# Fitting a minibinder to the toxin RelE

This site on RelE, an addiction module toxin from Pseudomonadota, mixes leucine and isoleucine side chains with lysines and exposed backbone. A binder has to cover the nonpolar surface without stranding the polar groups beside it.

Target: MQLIGLLKLDNFKKKHADARGPLDAWRDDIERSNWIEPQDIKSRYATASFLSDNRIIFNIKGNSYRLVVKVKYQNGLVLIEWIGTHAEYSKQTFTE

Starting binder, 89 residues: QNMPMTPKQKKAKEIYKKNEKAMDAAYEKLKAEGGKGAISEKEFMEVLDELQEVFLEQFVEGNFEVDFKSDEDAIEYFKKKLKARRAAQ

Predicted starting complex, target first:
Amino acid sequence: MQLIGLLKLDNFKKKHADARGPLDAWRDDIERSNWIEPQDIKSRYATASFLSDNRIIFNIKGNSYRLVVKVKYQNGLVLIEWIGTHAEYSKQTFTE
Amino acid sequence: QNMPMTPKQKKAKEIYKKNEKAMDAAYEKLKAEGGKGAISEKEFMEVLDELQEVFLEQFVEGNFEVDFKSDEDAIEYFKKKLKARRAAQ
């Protein structure tokens, strides 16, 4: 998959040093993946949440952080929409 | 299976990487300058969202009008978008 919006992760890693390793591992895994449908992601990331409009919520470093992306399967794209702590995510409104 | 990128798609990604780097430099400069109306991290992320939408248009349709040639181009883009967003509040 092609990742777009990596700057959002880079800025988050500056504020959360303990997220660096897990986010680098996540990035590497995404960039090596060939996902064509949601089941491919579910098979790899069992705890991921699947929302409307091909939005996916990943758990980073256990339950510490939430990473929200949008997937364009036809284009092989993953667009990084948001990253934050679990508490910050609870204050957000993401459409189901 | 991932589709191979076309030359148009490769160009769009190349431009996006350059534009994103210039936006990061612009953010650091504007944040360091400070003062009234200093840019927030939330505002920066919102402008990055707009740049991602421009990328999608470039990637799908090949319109390459947004192509920063310098950090100053990114600063002007930032200021324009920030002014528009604050005026809409």
């Amino acid at each position: 998959m092609q990742l777009i919006g990596l700057l959002k992760l880079d800025n988050f890693k500056k504020k959360h040093a303990d997220a660096r390793g897990p986010l680098d591992a996540w990035r590497d895994d995404i960039e090596r993946s060939n996902w064509i449908e949601p089941q491919d992601i579910k098979s790899r990331y069992a705890t991921a949440s699947f929302l409307s409009d091909n939005r996916i919520i990943f758990n980073i470093k256990g339950n510490s952080y939430r990473l929200v992306v949008k997937v364009k399967y036809q284009n092989g794209l993953v667009l990084i929409e948001w990253i934050g702590t679990h508490a910050e995510y609870s204050k957000q409104t993401f459409t189901e | 299976q991932n589709m191979p990128m076309t030359p148009k798609q490769k160009k769009a990604k190349e431009i996006y990487k350059k534009n994103e780097k210039a936006m990061d430099a612009a953010y650091e400069k504007l944040k360091a300058e400070g003062g009234k109306g200093a840019i927030s991290e939330k505002e920066f992320m919102e402008v990055l969202d707009e740049l991602q939408e421009v990328f999608l248009e470039q990637f799908v349709e090949g319109n390459f009008e947004v192509d920063f040639k310098s950090d100053e181009d990114a600063i002007e883009y930032f200021k324009k978008k920030l002014k528009a967003r604050r005026a809409a509040q």

All structures and binding effects here are computed, and none has been tested experimentally. Each mutant alters the binder and is compared with the reference, the best design so far.

## F44L

Binder Phe44, in helix 2, only grazes target Leu7 and Asn11. F44L is a predicted loss for binding. The mutant has no reliable pose. Such light contacts explain little, though the ring may support the binder's own fold.

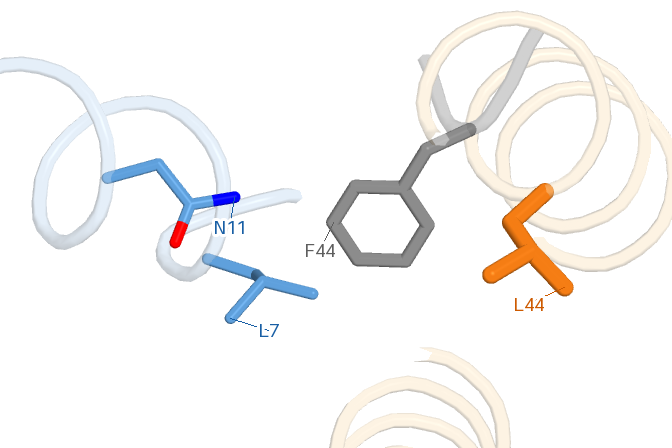
F44L beside target Leu7 and Asn11, with the old side chain gray, the new one orange and target residues blue. Each close-up shows one of several predicted models, with close polar atoms joined by dashes; the description keeps to bonds found in a majority of the models.

## E20R

Glu20, in helix 1, lies against target Leu7 and hydrogen-bonds to its backbone. For the E20R variant, binding probably deteriorates sharply. Its placement is uncertain. Arginine cannot replace a carboxylate as an acceptor, and it brings positive charge toward a lysine-rich surface.

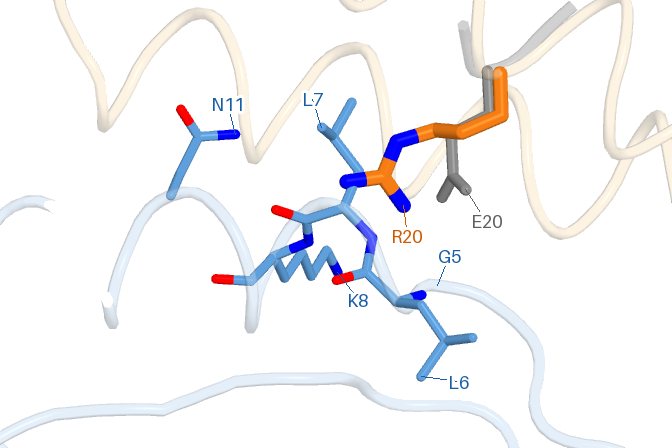
E20R laid onto the reference pose, near target Leu7 and Lys8.

## F55K

Phe55, in helix 2, rests on target Ile4 and Leu77. The short version for F55K: likely much worse binding. No convincing complex forms, plausibly because these strand residues need a nonpolar cover.

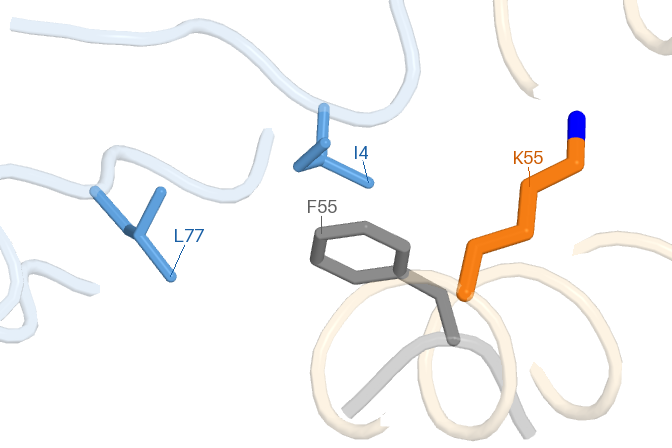
F55K beside target Ile4 and Leu77.

## M3E and K13E

Binder loop residue Met3 has no steady partner, while Lys13, in helix 1, hydrogen-bonds to target Gln2. The pair is a predicted loss for binding. The pose becomes unreliable, and neither new carboxylate can be blamed individually.

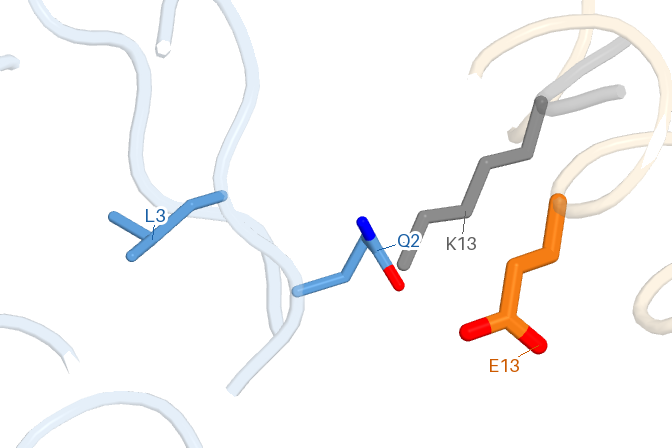
K13E beside target Gln2 and Leu3.

## L48M

Leu48, in helix 2, packs against target Leu7 and Lys8. For the L48M variant, binding probably persists unchanged. Methionine only brushes Leu7, but gains elsewhere, including binder Lys13 against target Ile4, may compensate. Leucine stays.

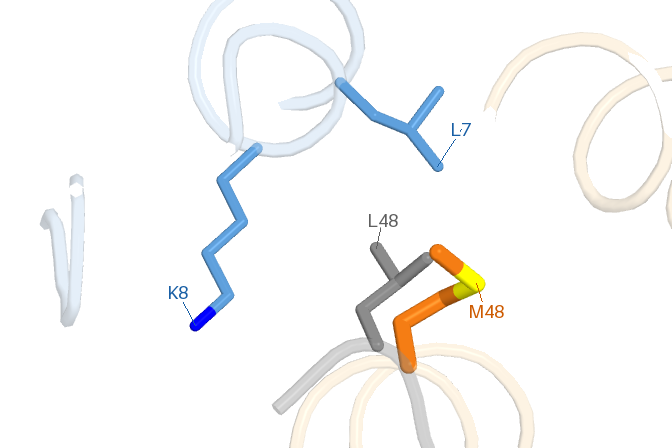
L48M beside target Leu7 and Lys8.

## F55Y

This mutation adds a hydroxyl to the ring covering target Ile4 and Leu77. The short version for F55Y: likely worse binding. The mutant cannot be placed with confidence. Together with F55K, this suggests that polarity is unwelcome here, and charge especially so.

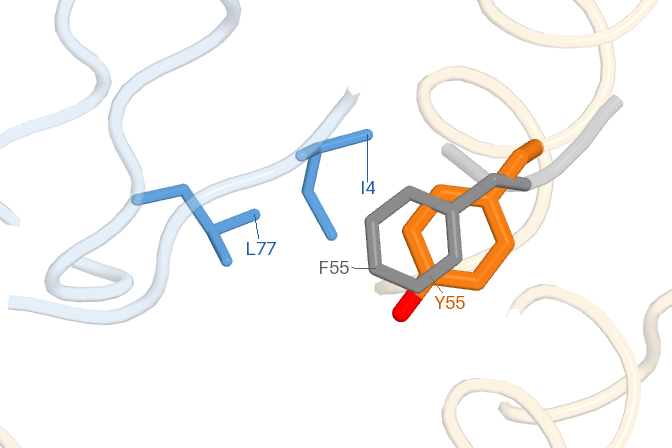
F55Y beside target Ile4 and Leu77.

## Y16G and E20M

In helix 1, Tyr16 covers target Ile4 and Glu20 bonds to the backbone of target Leu7. The pair is a large predicted loss for binding. No dependable pose emerges. Glycine removes a ring and may loosen the helix, while methionine removes the carboxylate.

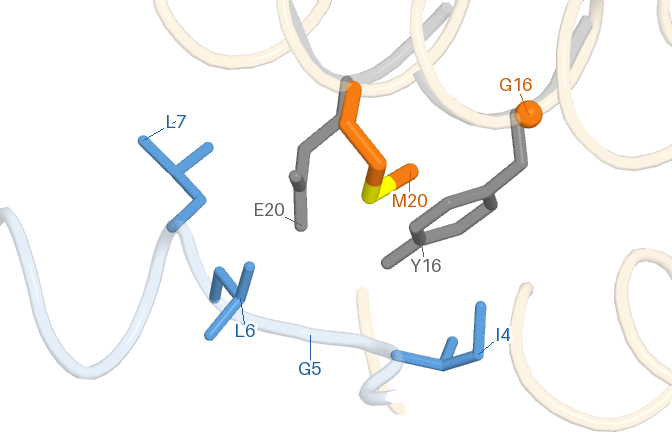
Y16G and E20M laid onto the reference pose, near target Ile4 and Leu7.

## E28D

Glu28, in helix 1, forms a salt bridge with target Lys14. For the E28D variant, binding probably stays about level. The shorter aspartate finds no lasting partner, so the bridge seems dispensable. The reference keeps glutamate.

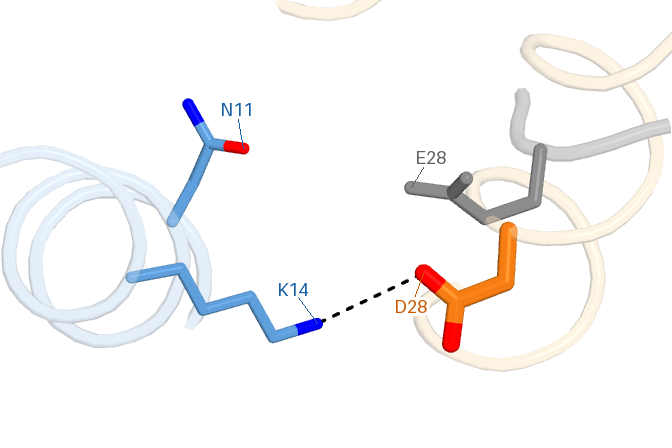
E28D near target Asn11 and Lys14.

## E20M

Here only Glu20, the backbone partner of target Leu7, changes. The short version for E20M: likely worse binding. The pose is again uncertain. Both replacements at this position suggest that the carboxylate matters, and the steeper decline of the double mutant implicates Y16G too.

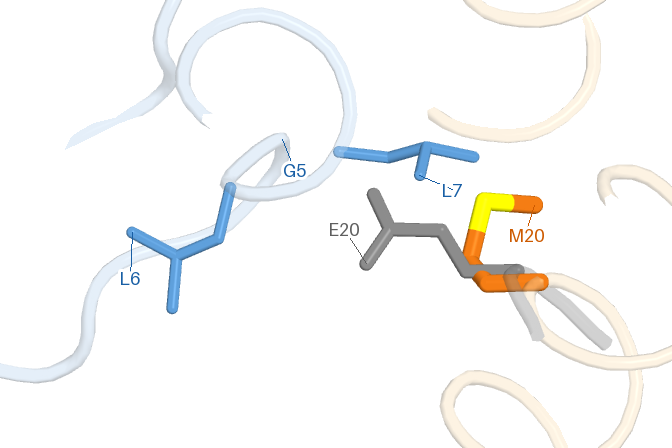
E20M beside target Gly5, Leu6 and Leu7.

## N2K

Asn2, in the binder's opening loop, barely reaches target Asn34. N2K is predicted to be binding-neutral and is not kept. Lysine makes no steady contact. Binder Glu20 loses its bond to target Leu7, as it also does in E28D, so that bond alone may not explain the glutamate's value.

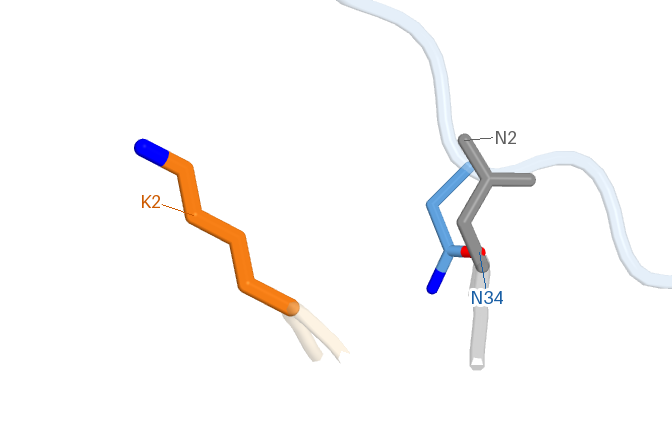
N2K near target Asn34, with the old binder laid onto the new pose.

## D49S

Asp49, in helix 2, makes a salt bridge with target Lys8. For the D49S variant, binding probably improves, and it becomes the reference. Serine hydrogen-bonds to Lys8, and binder Lys13, Glu20 and Gln52 gain packing on target Ile4, Gly5 and Leu79, respectively. A small neutral group may cost less to desolvate and let the helices settle closer.

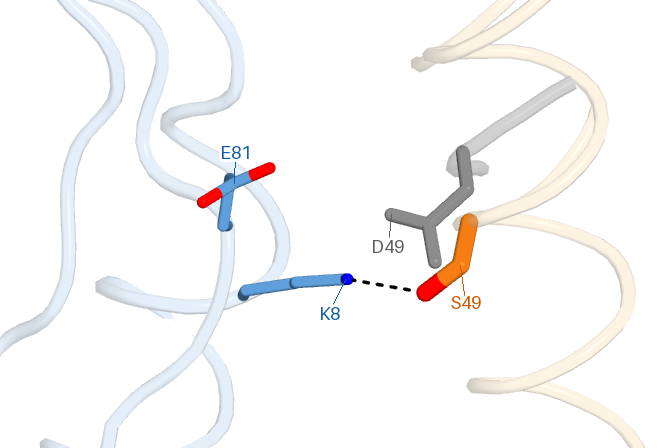
D49S near target Lys8 and Glu81.

## M3S and M5K

In the new reference, binder loop residue Met3 touches target Gln74, and Met5 touches target Gln2 and Leu77. The short version for this pair: likely much worse binding. Neither replacement holds a contact, and the binder shifts. The methionines may anchor the loop, though their separate shares are unknown.

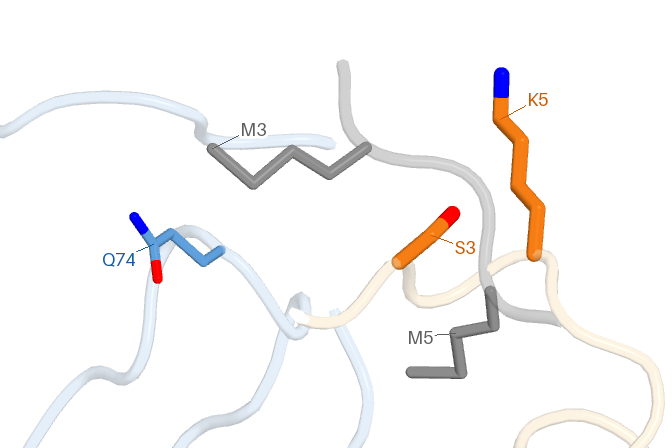
M3S and M5K near target Gln74, with the old binder laid onto the new pose.

## L48K

Leu48 sits against target Leu7 and Lys8. L48K is a large predicted loss for binding. No trustworthy pose remains. Since methionine is tolerated, the likely trouble is charge on a nonpolar patch beside another lysine.

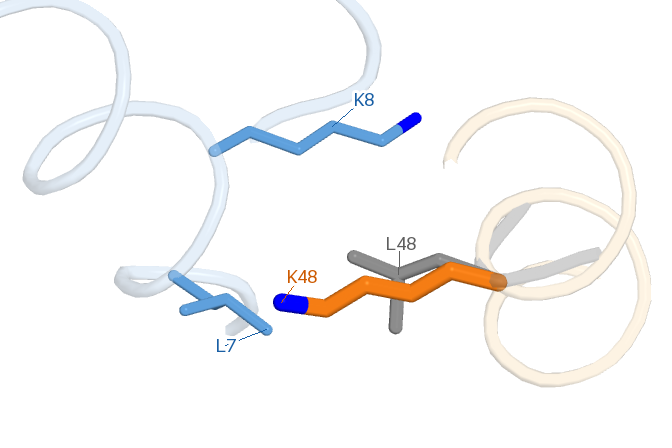
L48K laid onto the reference pose, beside target Leu7 and Lys8.

## D24A

Asp24, in helix 1, leans on target Leu7. For the D24A variant, binding probably deteriorates. Alanine scarcely reaches Leu7, the pose shifts, and binder Met5 and Lys13 lose target Gln2. Aspartate may help hold helix 1 in register.

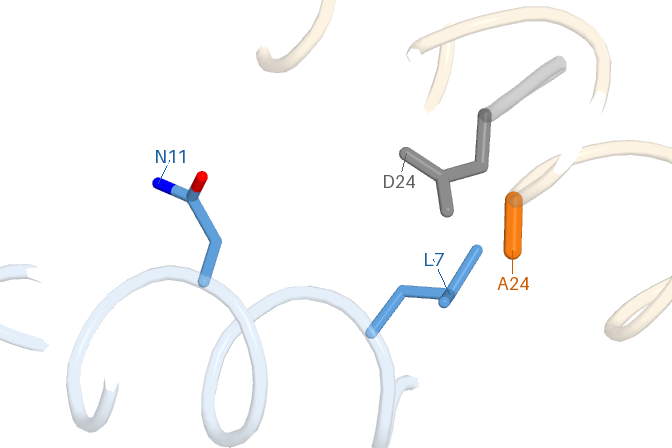
D24A near target Leu7 and Asn11.

## L56W

Leu56, in helix 2, contacts target Lys70, Lys72 and Leu79. The short version for L56W: likely better binding, and a new reference. Tryptophan also reaches target Val71 and Leu77, and its backbone hydrogen-bonds to Lys72. The broad indole plausibly suits a surface of hydrophobic side chains and lysine stems. Binder Asn2 and Met3 also gain hydrogen bonds to the backbone of target Tyr73 and Gln74.

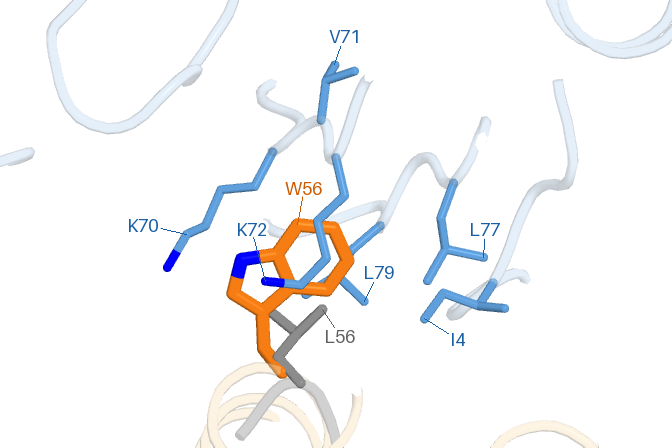
L56W among target Ile4, Lys70, Val71, Lys72, Leu77 and Leu79.

## M3L and W56F

Binder Met3 packs on target Gln74 and bonds to its backbone, while Trp56 spans the strands around target Lys72 and Leu79. The pair is a predicted loss for binding. Both replacements keep the same partners, so the contacts do not explain it. The smaller ring may cover less surface, but M3L could equally be responsible.

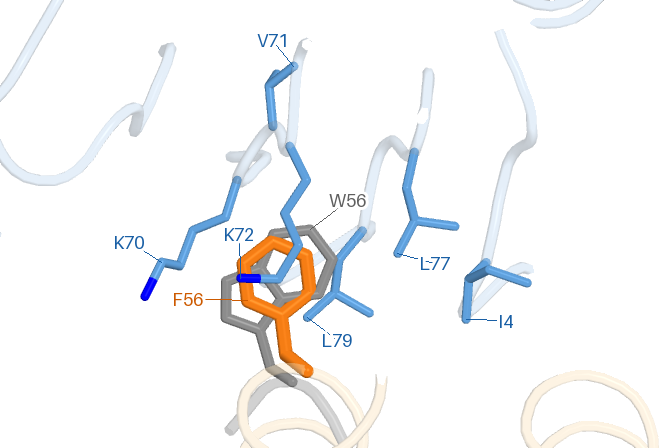
W56F among target Lys70, Val71, Lys72, Leu77 and Leu79.

## K13L and V60D

Binder Lys13 hydrogen-bonds to target Gln2 and touches Ile4, while Val60, in helix 2, rests on target Lys72. For this variant, binding probably improves, and both mutations enter the reference. Leu13 packs on target Ile4 and Leu77, Asp60 forms a salt bridge with Lys72, and binder Lys17 takes over the bond to Gln2. Each change looks well matched to its neighbors, but neither is tested alone.

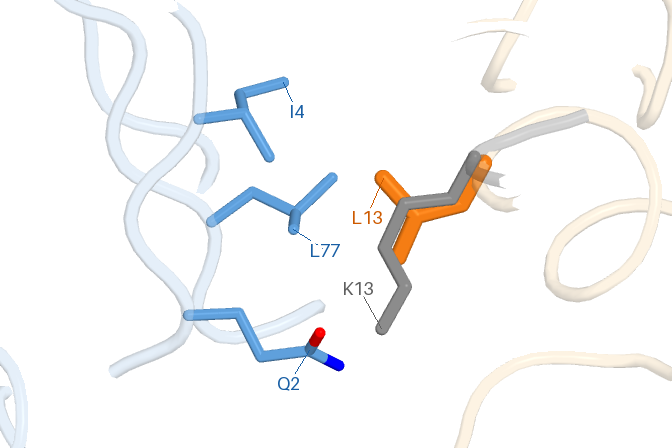
K13L beside target Gln2, Ile4 and Leu77.

## S49D and I75K

Binder Ser49 hydrogen-bonds to target Lys8, and Ile75, in helix 3, has no steady target contact. The short version for this pair: likely worse binding. Asp49 restores the salt bridge, while Lys75 gains no partner. The result agrees with the earlier preference for serine, although I75K could also disturb the fold.

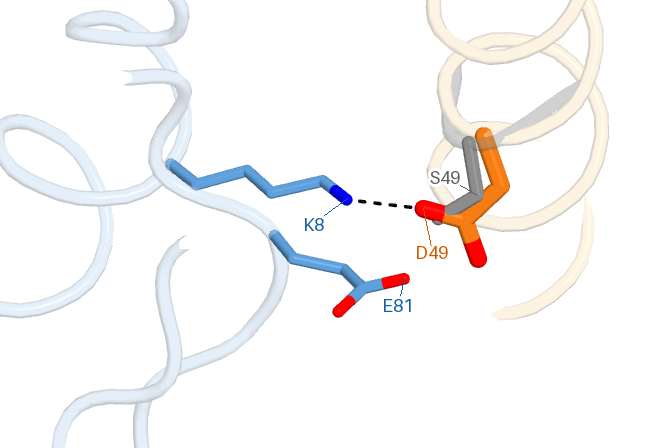
S49D near target Lys8 and Glu81.

## The resulting design

The best design carries K13L, D49S, L56W and V60D. Its modeled interface is confident, and it is predicted to bind far better than the starting binder.

Sequence: QNMPMTPKQKKALEIYKKNEKAMDAAYEKLKAEGGKGAISEKEFMEVLSELQEVFWEQFDEGNFEVDFKSDEDAIEYFKKKLKARRAAQ

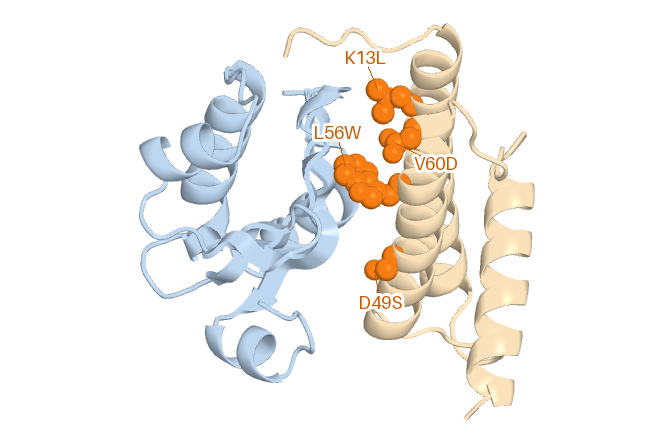
The whole complex, with the target pale blue, the binder pale orange and side chains that differ from the start as orange spheres.

## What RelE wants from a binder

The predictions favor nonpolar cover over target Ile4, Leu77 and Leu79, supplied by binder Leu13, Tyr16, Phe55 and a large aromatic, Trp56. Around target Leu7 they favor Phe44, leucine or methionine at binder position 48, and the acidic side chains of Glu20 and Asp24. Binder Met3 and Met5 appear worth keeping as loop anchors.

The target's lysines need individual treatment. Lys8 is better served in these models by neutral Ser49 than by a salt bridge, Lys72 pairs with Asp60 in the best design, and the bridge to Lys14 seems optional. The changes to avoid are positive charge at binder positions 20, 48 and 55, a hydroxyl on the ring at 55, and smaller side chains at 16, 24 and 44.